Editing a nanobody against a bacterial TPR repeat protein

The starting design was a 113-residue nanobody set against the helices of a TPR repeat protein from an uncultured bacterium. All structures and binding effects here are model predictions, and experiments might show something different.

Target sequence: MKMTINLRKVLFFLLTLCLIGSAYAQDTALKEAEVAYTKEDYAKAIELYEGILKSNGESAAVYYNLGNTYYKAGKIAPAILNYERCLLLDPGDSDARFNLQMARQKTRAGW

Starting nanobody: DVQLVESGGGLVQPGGSLRLSCAASESISPFAPMAWYRQGPGEQRELVAVINFADTTKYADSVKGRFTISRDNAKNMVYLLMSNLRPEDTAVYYCNRYRKGPWGQGTQVTVSS

The two are predicted to dock like this:
Amino acid sequence: MKMTINLRKVLFFLLTLCLIGSAYAQDTALKEAEVAYTKEDYAKAIELYEGILKSNGESAAVYYNLGNTYYKAGKIAPAILNYERCLLLDPGDSDARFNLQMARQKTRAGW
Amino acid sequence: DVQLVESGGGLVQPGGSLRLSCAASESISPFAPMAWYRQGPGEQRELVAVINFADTTKYADSVKGRFTISRDNAKNMVYLLMSNLRPEDTAVYYCNRYRKGPWGQGTQVTVSS
């Protein structure tokens, strides 16, 4: 007796494999971004963090790291944007709130 | 879990200096604000110094001008340089992520003649 392959089960299995692979790729990219940041390669760290957001969706933790990375790169407006996005997802993040206030004070220094 | 090991404490005379070190068992996020705390005999643990990802620092009023917190992300280290030490600085000193636990063993600093 031949077993009939159910197309719905095959599609569900393939979808599950894609989700597992995507999560694994995200973990690798997060590690690479942190290494780039630690080596002060902020352009590469930004590229990697933005790639994670594009591929895997929004994350408060990634927005926080991206905000810090933009800040260190001297790009204060994108830093503020990313801290604000972090706080939309996680309003209780006191580190993000402190860093947002710090970044906003830098924009006022040009008064 | 990352383990933080404090070292560099000891017995020192008033007016002396010590440099405390905080080593992590593995890489700590460079984005995490780090802090030194202390707990004297019969006292509550208090915040001493904080350093954030951008090297912005804060200090307790009791140590301003005498203590300097710093970090070296490449070496995965946090430091506390203590100068002009006083008997009231006698405490166990702890390093941790700012506003996080759990606590390690700490390093004892004793300021006595």
């Amino acid at each position: 007796m031949k077993m009939t392959i159910n197309l719905r089960k095959v599609l569900f299995f393939l979808l599950t494999l894609c989700l597992i692979g995507s999560a694994y790729a995200q973990d690798t990219a997060l590690k690479e971004a942190e290494v780039a940041y630690t080596k002060e390669d902020y352009a590469k760290a930004i590229e990697l963090y933005e790639g994670i957001l594009k591929s895997n969706g929004e994350s408060a933790a990634v927005y926080y790291n991206l905000g810090n990375t933009y800040y260190k790169a001297g790009k204060i407006a994108p830093a503020i944007l990313n801290y604000e996005r972090c706080l939309l997802l996680d309003p209780g993040d006191s580190d993000a709130r402190f860093n947002l206030q710090m970044a906003r004070q830098k924009t006022r220094a040009g008064w | 879990d990352v383990q933080l090991v404090e070292s560099g404490g000891g017995l020192v005379q008033p007016g002396g200096s010590l440099r405390l070190s905080c080593a992590a068992s593995e890489s700590i996020s460079p984005f995490a604000p780090m802090a030194w705390y202390r707990q004297g005999p019969g006292e509550q643990r208090e915040l001493v110094a904080v350093i954030n990802f951008a090297d912005t620092t804060k200090y307790a009023d009791s140590v301003k001008g005498r203590f300097t917190i710093s970090r070296d992300n490449a070496k995965n280290m946090v430091y506390l340089l203590m100068s002009n030490l006083r008997p009231e600085d006698t405490a166990v000193y702890y390093c941790n992520r700012y506003r996080k636990g759990p606590w390690g063993q700490g390093t004892q600093v004793t300021v006595s003649s």

Residues are numbered sequentially along each chain, not by an antibody scheme. In the binder's CDR1, Pro30 and Phe31 lay against the target around Tyr37, and Pro33 rested on target Asp95. In CDR2, Phe53 and Ala54 met the target around Tyr71, while Arg99 in CDR3 reached target Ser94. Each mutant was built on and compared with the best design so far, called the reference.

The first mutant was F31Y+N52S. Binder Phe31 had packed against target Tyr37, Tyr49, Asn65 and Asn68, with a backbone hydrogen bond to Tyr64, while binder Asn52 had only grazed target Phe98, Asn99 and Met102. The pair was predicted to disfavor binding. No reliable pose emerged, and the blame could not be divided between the added hydroxyl and the shortened side chain.

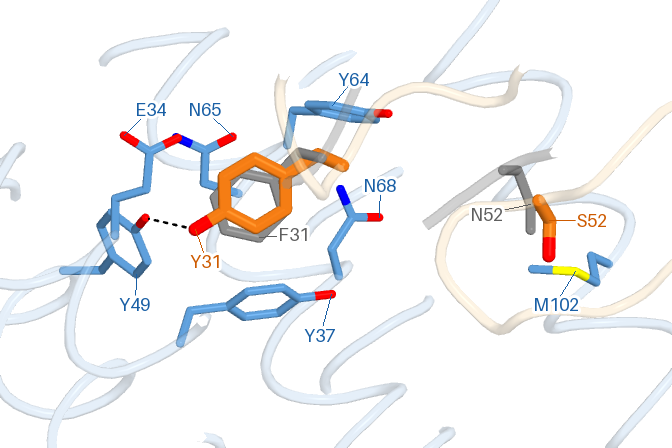
F31Y+N52S near target Tyr37, Tyr64, Asn68 and Met102, with old side chains gray, new ones orange and target residues blue. In every panel, a dashed line is a polar contact in that particular model; the text goes by what most predictions agree on, which may be fewer bonds.

R99G removed the binder side chain that had hydrogen bonded to target Ser94. With it introduced, predicted affinity fell. The model could not place the binder with confidence. Glycine may have left CDR3 too flexible.

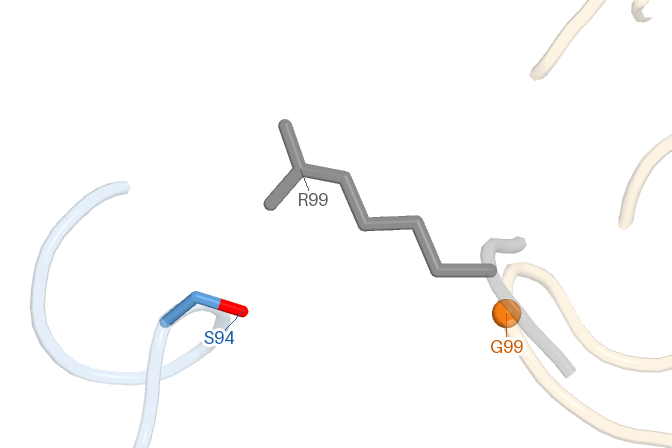
R99G beside target Ser94.

A54Y put an aromatic ring where the binder's alanine had touched target Tyr71. Its computed effect on binding was strongly detrimental. There was no dependable pose, but a spot that suited a methyl group probably lacked room for a ring.

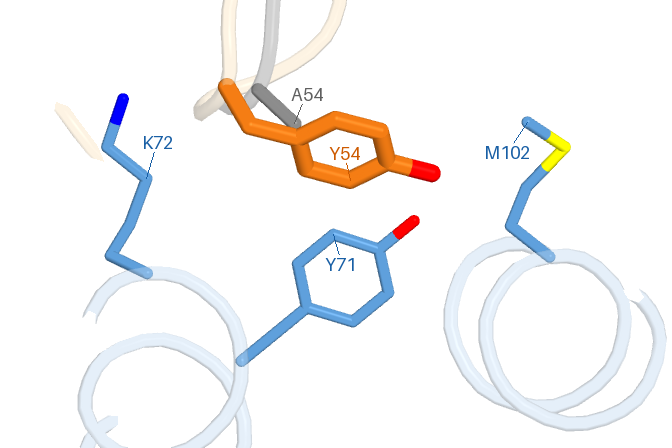
A54Y with target Tyr71, Lys72 and Met102.

N52S+T56V changed two polar CDR2 residues that had made only glancing contact, Asn52 with target Phe98, Asn99 and Met102, and Thr56 with Met102. The edits disfavored modelled binding. The pose became uncertain, leaving the cause unclear. Both mutants containing Ser52 had lost ground, though neither tested it alone.

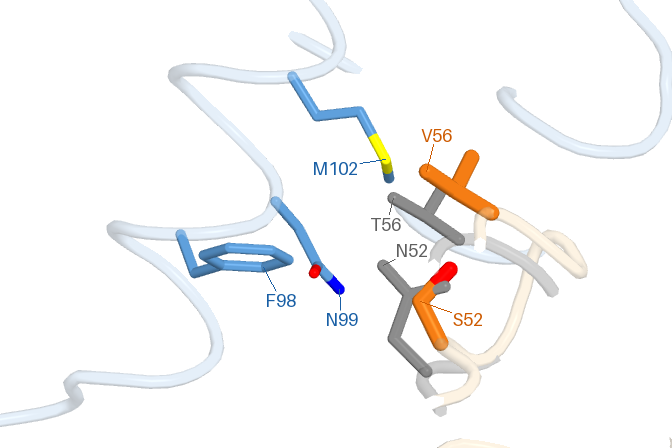
N52S+T56V near target Phe98, Asn99 and Met102.

F53W enlarged the binder ring that had packed among target Asn68, Tyr71, Lys72, Asn99 and Met102. Predicted affinity fell sharply. No trustworthy pose was found, and the double ring was plausibly too large for so enclosed a site.

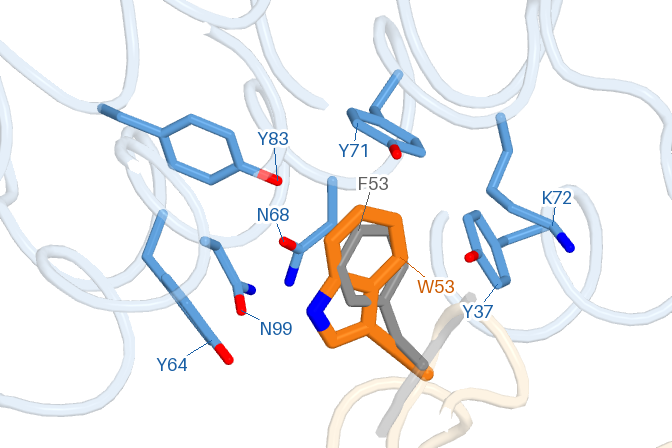
F53W among target Asn68, Tyr71, Lys72 and Asn99.

R99S replaced the binder's arginine, the partner of target Ser94, with a short polar residue. The predicted effect was detrimental. Serine can also form hydrogen bonds, but without a firm pose there were no contacts to explain the result.

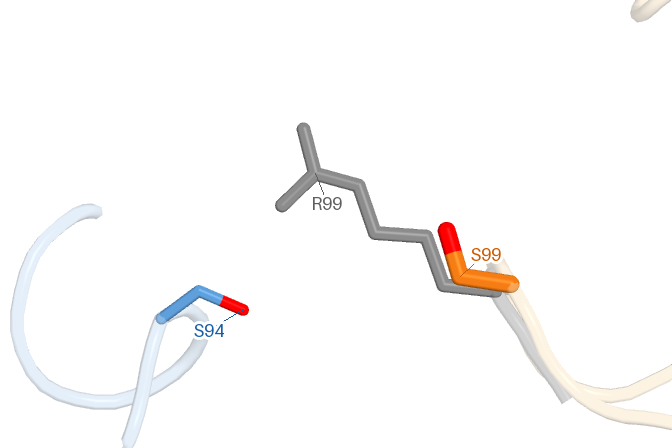
R99S beside target Ser94, with the mutant laid onto the earlier design's pose.

P30R+N52Y placed large side chains in two loops. Binder Pro30 had rested on target Glu34 and Tyr37, and Asn52 had brushed target Phe98, Asn99 and Met102. The pair strongly disfavored predicted binding. The binder had no convincing placement. Arginine might have paired with Glu34, but lost proline rigidity or crowding at position 52 could have outweighed any such benefit.

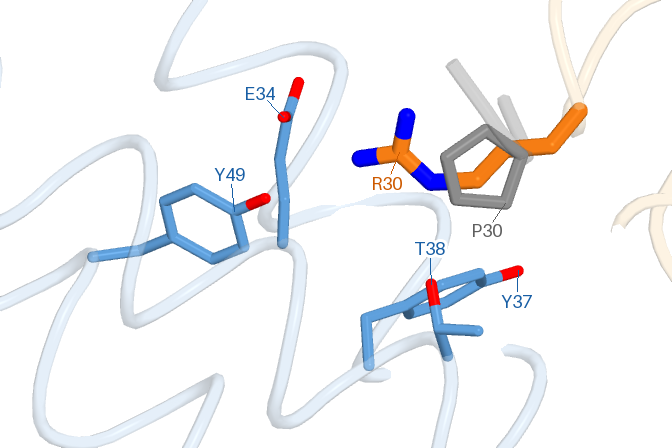
P30R near target Glu34, Tyr37 and Tyr49.

F53H put a smaller, polar ring in place of the binder phenylalanine that lay against target Asn68, Tyr71, Lys72, Asn99 and Met102. Predicted affinity rose, and this mutant became the reference. His53 packed on Asn68 and Tyr71 and hydrogen bonded to the Asn68 backbone. Nearby, binder Val50 and Asn52 settled onto target Phe98, and Asn52 gained a hydrogen bond to target Asn99. Histidine probably suited this partly polar site by keeping a flat ring while adding a hydrogen bonding group and letting its neighbors approach.

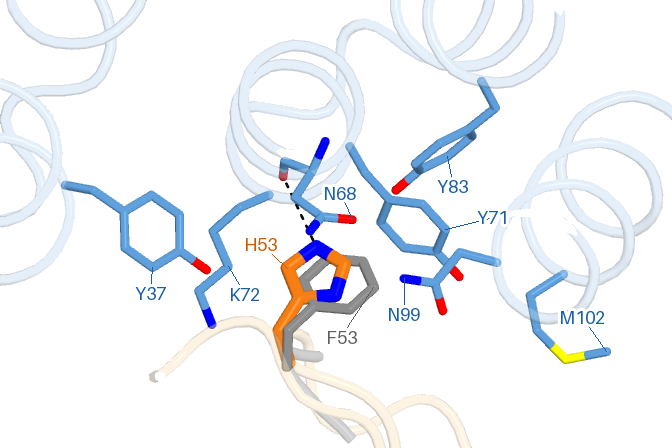
F53H among target Asn68, Tyr71, Lys72, Asn99 and Met102.

P33A trimmed a binder proline that, in the new reference, packed on target Asp95 and Phe98. The effect on computed binding was detrimental. Ala33 only grazed Asp95 and no longer reached Phe98, although binder His53 picked up contact with target Lys72. A methyl group seemed too small to fill the space.

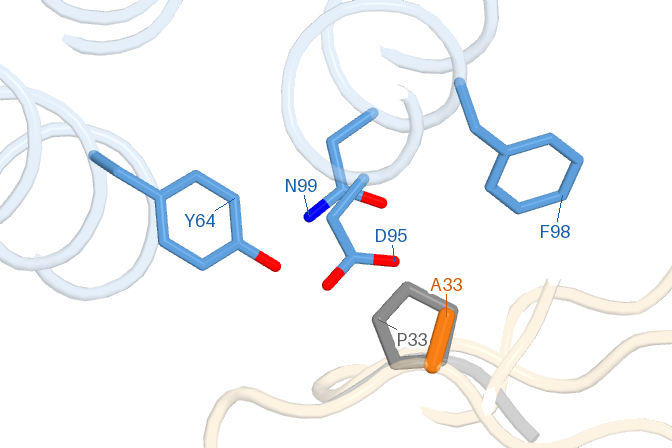
P33A with target Tyr64, Asp95, Phe98 and Asn99.

R97S+R99T replaced both CDR3 arginines. Binder Arg97 had formed a salt bridge with target Asp95, and Arg99 had leaned on target Ser94. Together the edits strongly favored predicted binding, and both entered the reference. Ser97 made no lasting target contact, while Thr99 hydrogen bonded to Asp95 through both backbone and side chain. Shorter residues may have let the loop sit more comfortably, even at the cost of a salt bridge, but the gain could not be assigned to either edit.

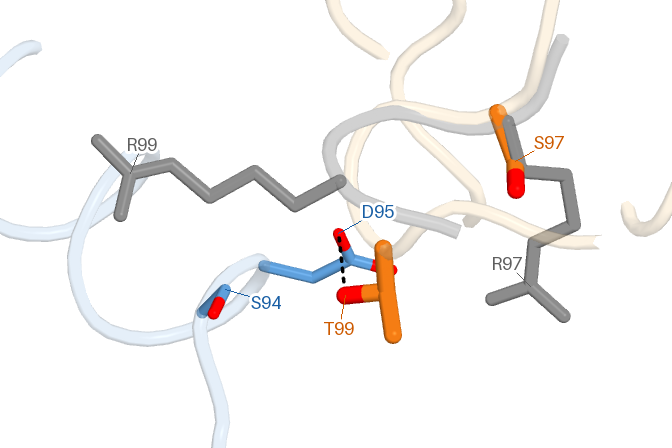
R97S+R99T beside target Ser94 and Asp95.

A54L added a branched, nonpolar side chain where binder Ala54 had touched target Tyr71. Modelled affinity dropped steeply. No reliable pose remained. Leucine and tyrosine differ in chemistry but are both much bigger than alanine, which pointed to a limit on size.

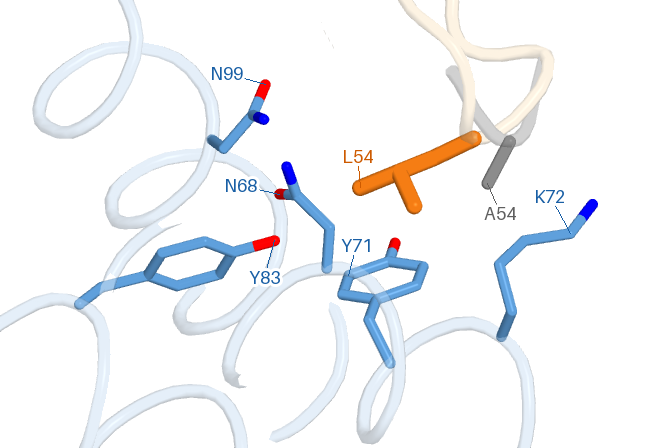
A54L near target Asn68, Tyr71, Lys72 and Tyr83.

A32R put a positive charge where the binder's alanine had only skimmed target Asp95. Its predicted effect was detrimental. Arg32 also made just fleeting contact, with no salt bridge, and binder Phe31 gained a backbone hydrogen bond to target Asn68. These contacts did not account for the loss.

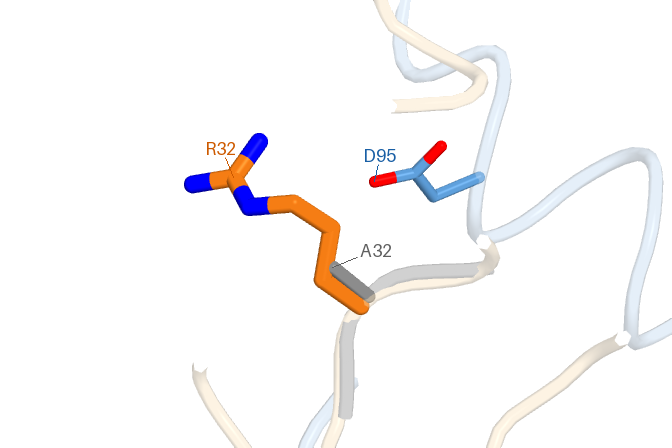
A32R near target Asp95.

F31L removed the binder ring that packed on target Tyr37, Asn65 and Asn68, at a residue whose backbone bonded to target Tyr64. The edit strongly disfavored computed binding. The model no longer settled on a pose. Leucine is also hydrophobic, so the site probably needed the particular flat shape of phenylalanine.

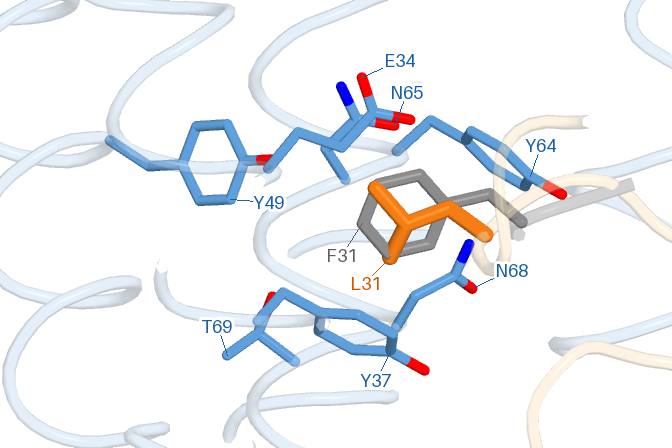
F31L among target Tyr37, Tyr49, Tyr64, Asn65 and Asn68.

N52T+T99H changed two hydrogen bonding residues. Binder Asn52 had bonded to target Tyr71 and Asn99 and packed on Phe98, while binder Thr99 had bonded to target Asp95. Predicted affinity fell sharply. The pose was too uncertain to read. Threonine may have lacked the reach of asparagine, but the new histidine could equally have been responsible.

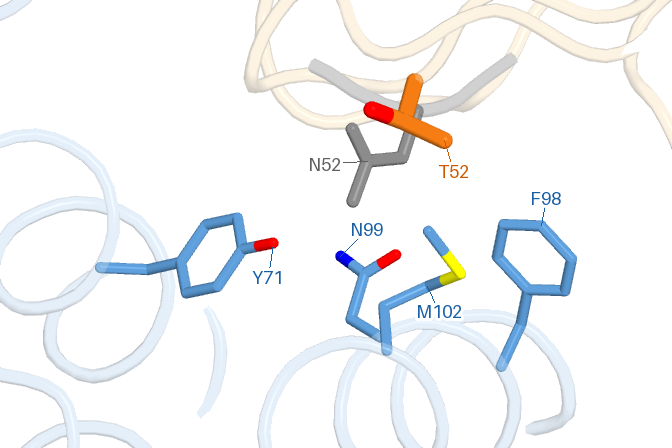
N52T with target Tyr71, Phe98, Asn99 and Met102.

P33V put a branched side chain in place of the binder proline resting on target Asp95 and Phe98. The computed effect was favorable, and the edit joined the reference. Val33 kept both packing contacts and added a backbone hydrogen bond to Asp95, while binder Asn52 gained packing on target Asn99. Valine has the backbone NH that proline lacks, and apparently also the bulk that alanine had been missing.

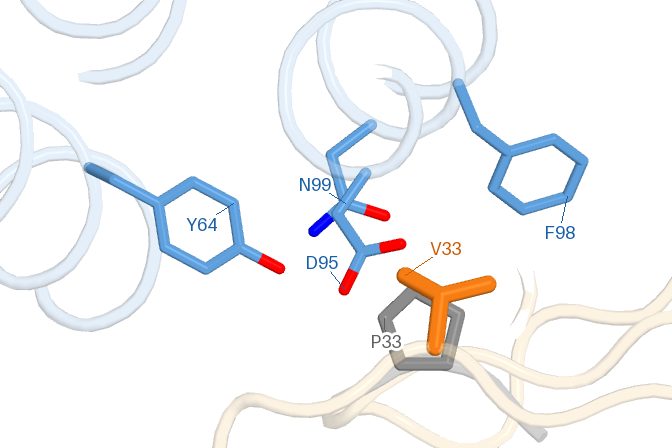
P33V with target Tyr64, Asp95, Phe98 and Asn99.

V33P+H53F restored two starting residues. Binder Val33 had packed on target Asp95 and Phe98 and bonded to Asp95. His53 had packed on target Asn68 and Tyr71 and bonded to Asn99 and the Asn68 backbone. The reversal strongly disfavored predicted binding. Pro33 touched only Asp95, and Phe53 regained its broad packing without those hydrogen bonds. Binder Asn52 also lost its packing on target Asn99, Thr56 its bond to target Tyr71, and Tyr98 its packing on target Phe98. The wider contact of the phenyl ring seemed a poor trade for this network.

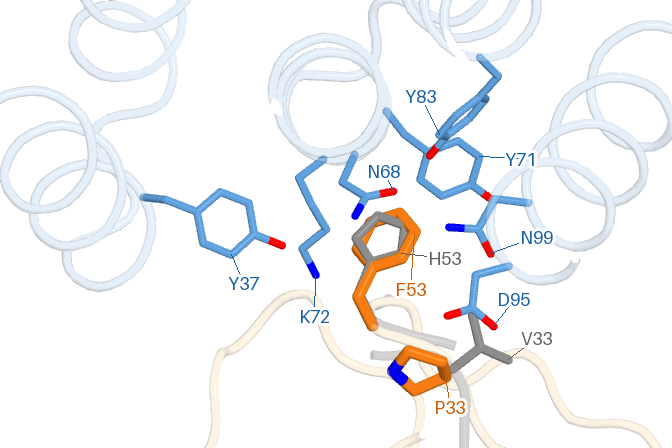
V33P+H53F near target Asn68, Tyr71, Lys72, Asp95 and Asn99.

T99R brought back arginine where binder Thr99, in this reference, only brushed target Ser94 and Asp95. Predicted affinity held about steady, and the reference kept threonine. Arg99 packed on Ser94. Threonine therefore looked dispensable here, hinting that R97S had contributed to the earlier CDR3 gain, though it was never tested alone.

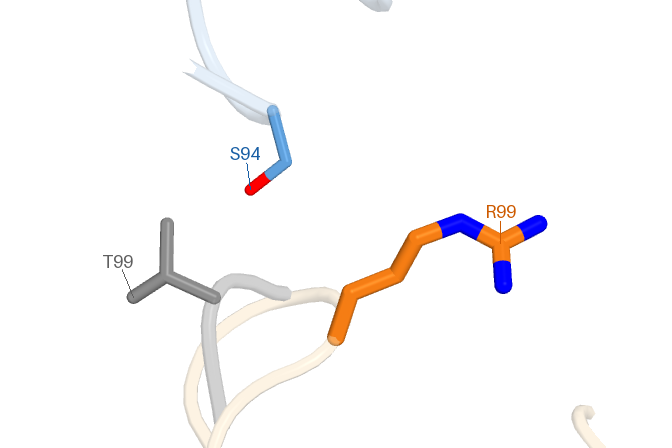
T99R beside target Ser94, with the old binder laid onto the new pose.

Y98W enlarged the binder ring lying on target Ser94 and Phe98. The effect on modelled binding was detrimental. Trp98 touched the same two residues, so the contacts offered no explanation.

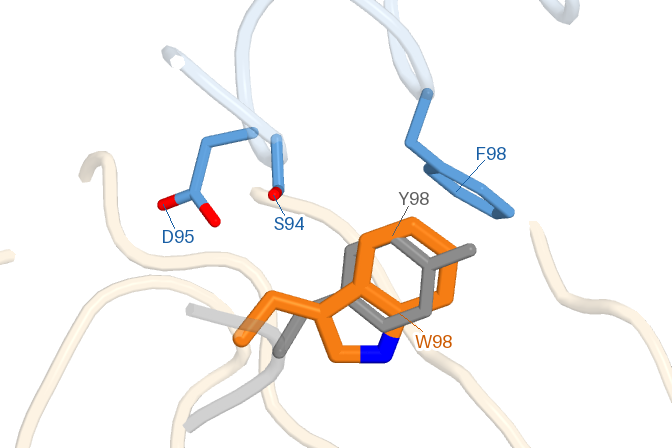
Y98W with target Ser94, Asp95 and Phe98.

F31L+V33K changed two CDR1 residues. Binder Phe31 had engaged target Tyr37, Tyr64, Asn65 and Asn68, and Val33 had engaged target Asp95 and Phe98. The pair strongly disfavored predicted binding. No dependable pose was found. F31L had already been costly alone, so the result said little about lysine beyond its failure to compensate.

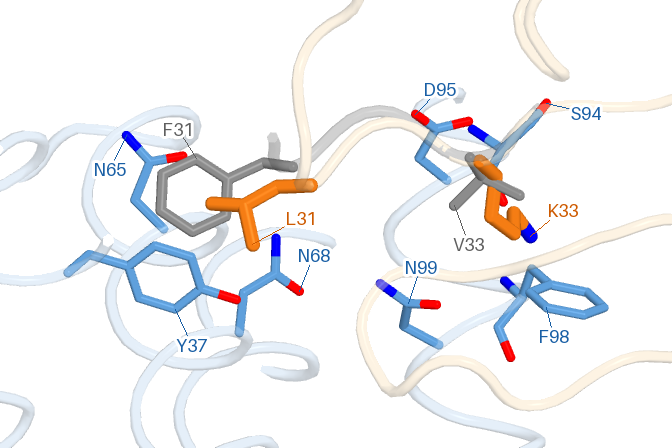
F31L+V33K near target Tyr37, Asn68, Asp95 and Phe98, with the mutant laid onto the earlier design's pose.

The best design overall carried P33V+F53H+R97S+R99T. It was predicted to bind far better than the starting nanobody, and its interface was modelled with confidence.

Final nanobody: DVQLVESGGGLVQPGGSLRLSCAASESISPFAVMAWYRQGPGEQRELVAVINHADTTKYADSVKGRFTISRDNAKNMVYLLMSNLRPEDTAVYYCNSYTKGPWGQGTQVTVSS

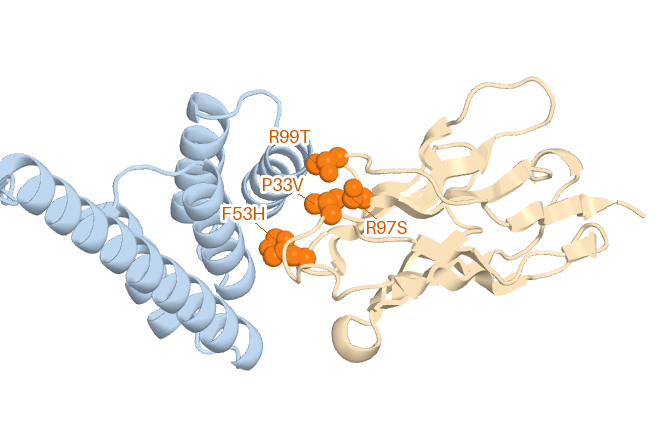
The whole final complex, with the target pale blue, the binder pale orange and side chains that differ from the start as orange spheres.

Against this target, the predictions favored an interface carried mainly by CDR1 and CDR2. Binder position 31 wanted phenylalanine against target Tyr37, Asn65 and Asn68, beside Pro30 on target Glu34. Position 33 did best with valine, a compact nonpolar residue able to cover target Phe98 and offer a backbone hydrogen bond to Asp95. Position 53 preferred the small polar ring of histidine at target Asn68, Tyr71 and Asn99, and position 54 needed to stay small.

Around these, binder Asn52 and Thr56 supplied hydrogen bonds to target Asn99 and Tyr71 respectively, while binder Val50, Asn52, Lys58 and Tyr98 surrounded target Phe98. In CDR3, the predictions favored Ser97 with either threonine or arginine at 99, and a salt bridge to target Asp95 was not required. They argued against leucine at 31, arginine at 32, alanine at 33, tryptophan at 53 or 98, bulk at 54 and, at least in the starting design, glycine or serine at 99. Every mutant that replaced binder Asn52 also lost ground, though always alongside another edit.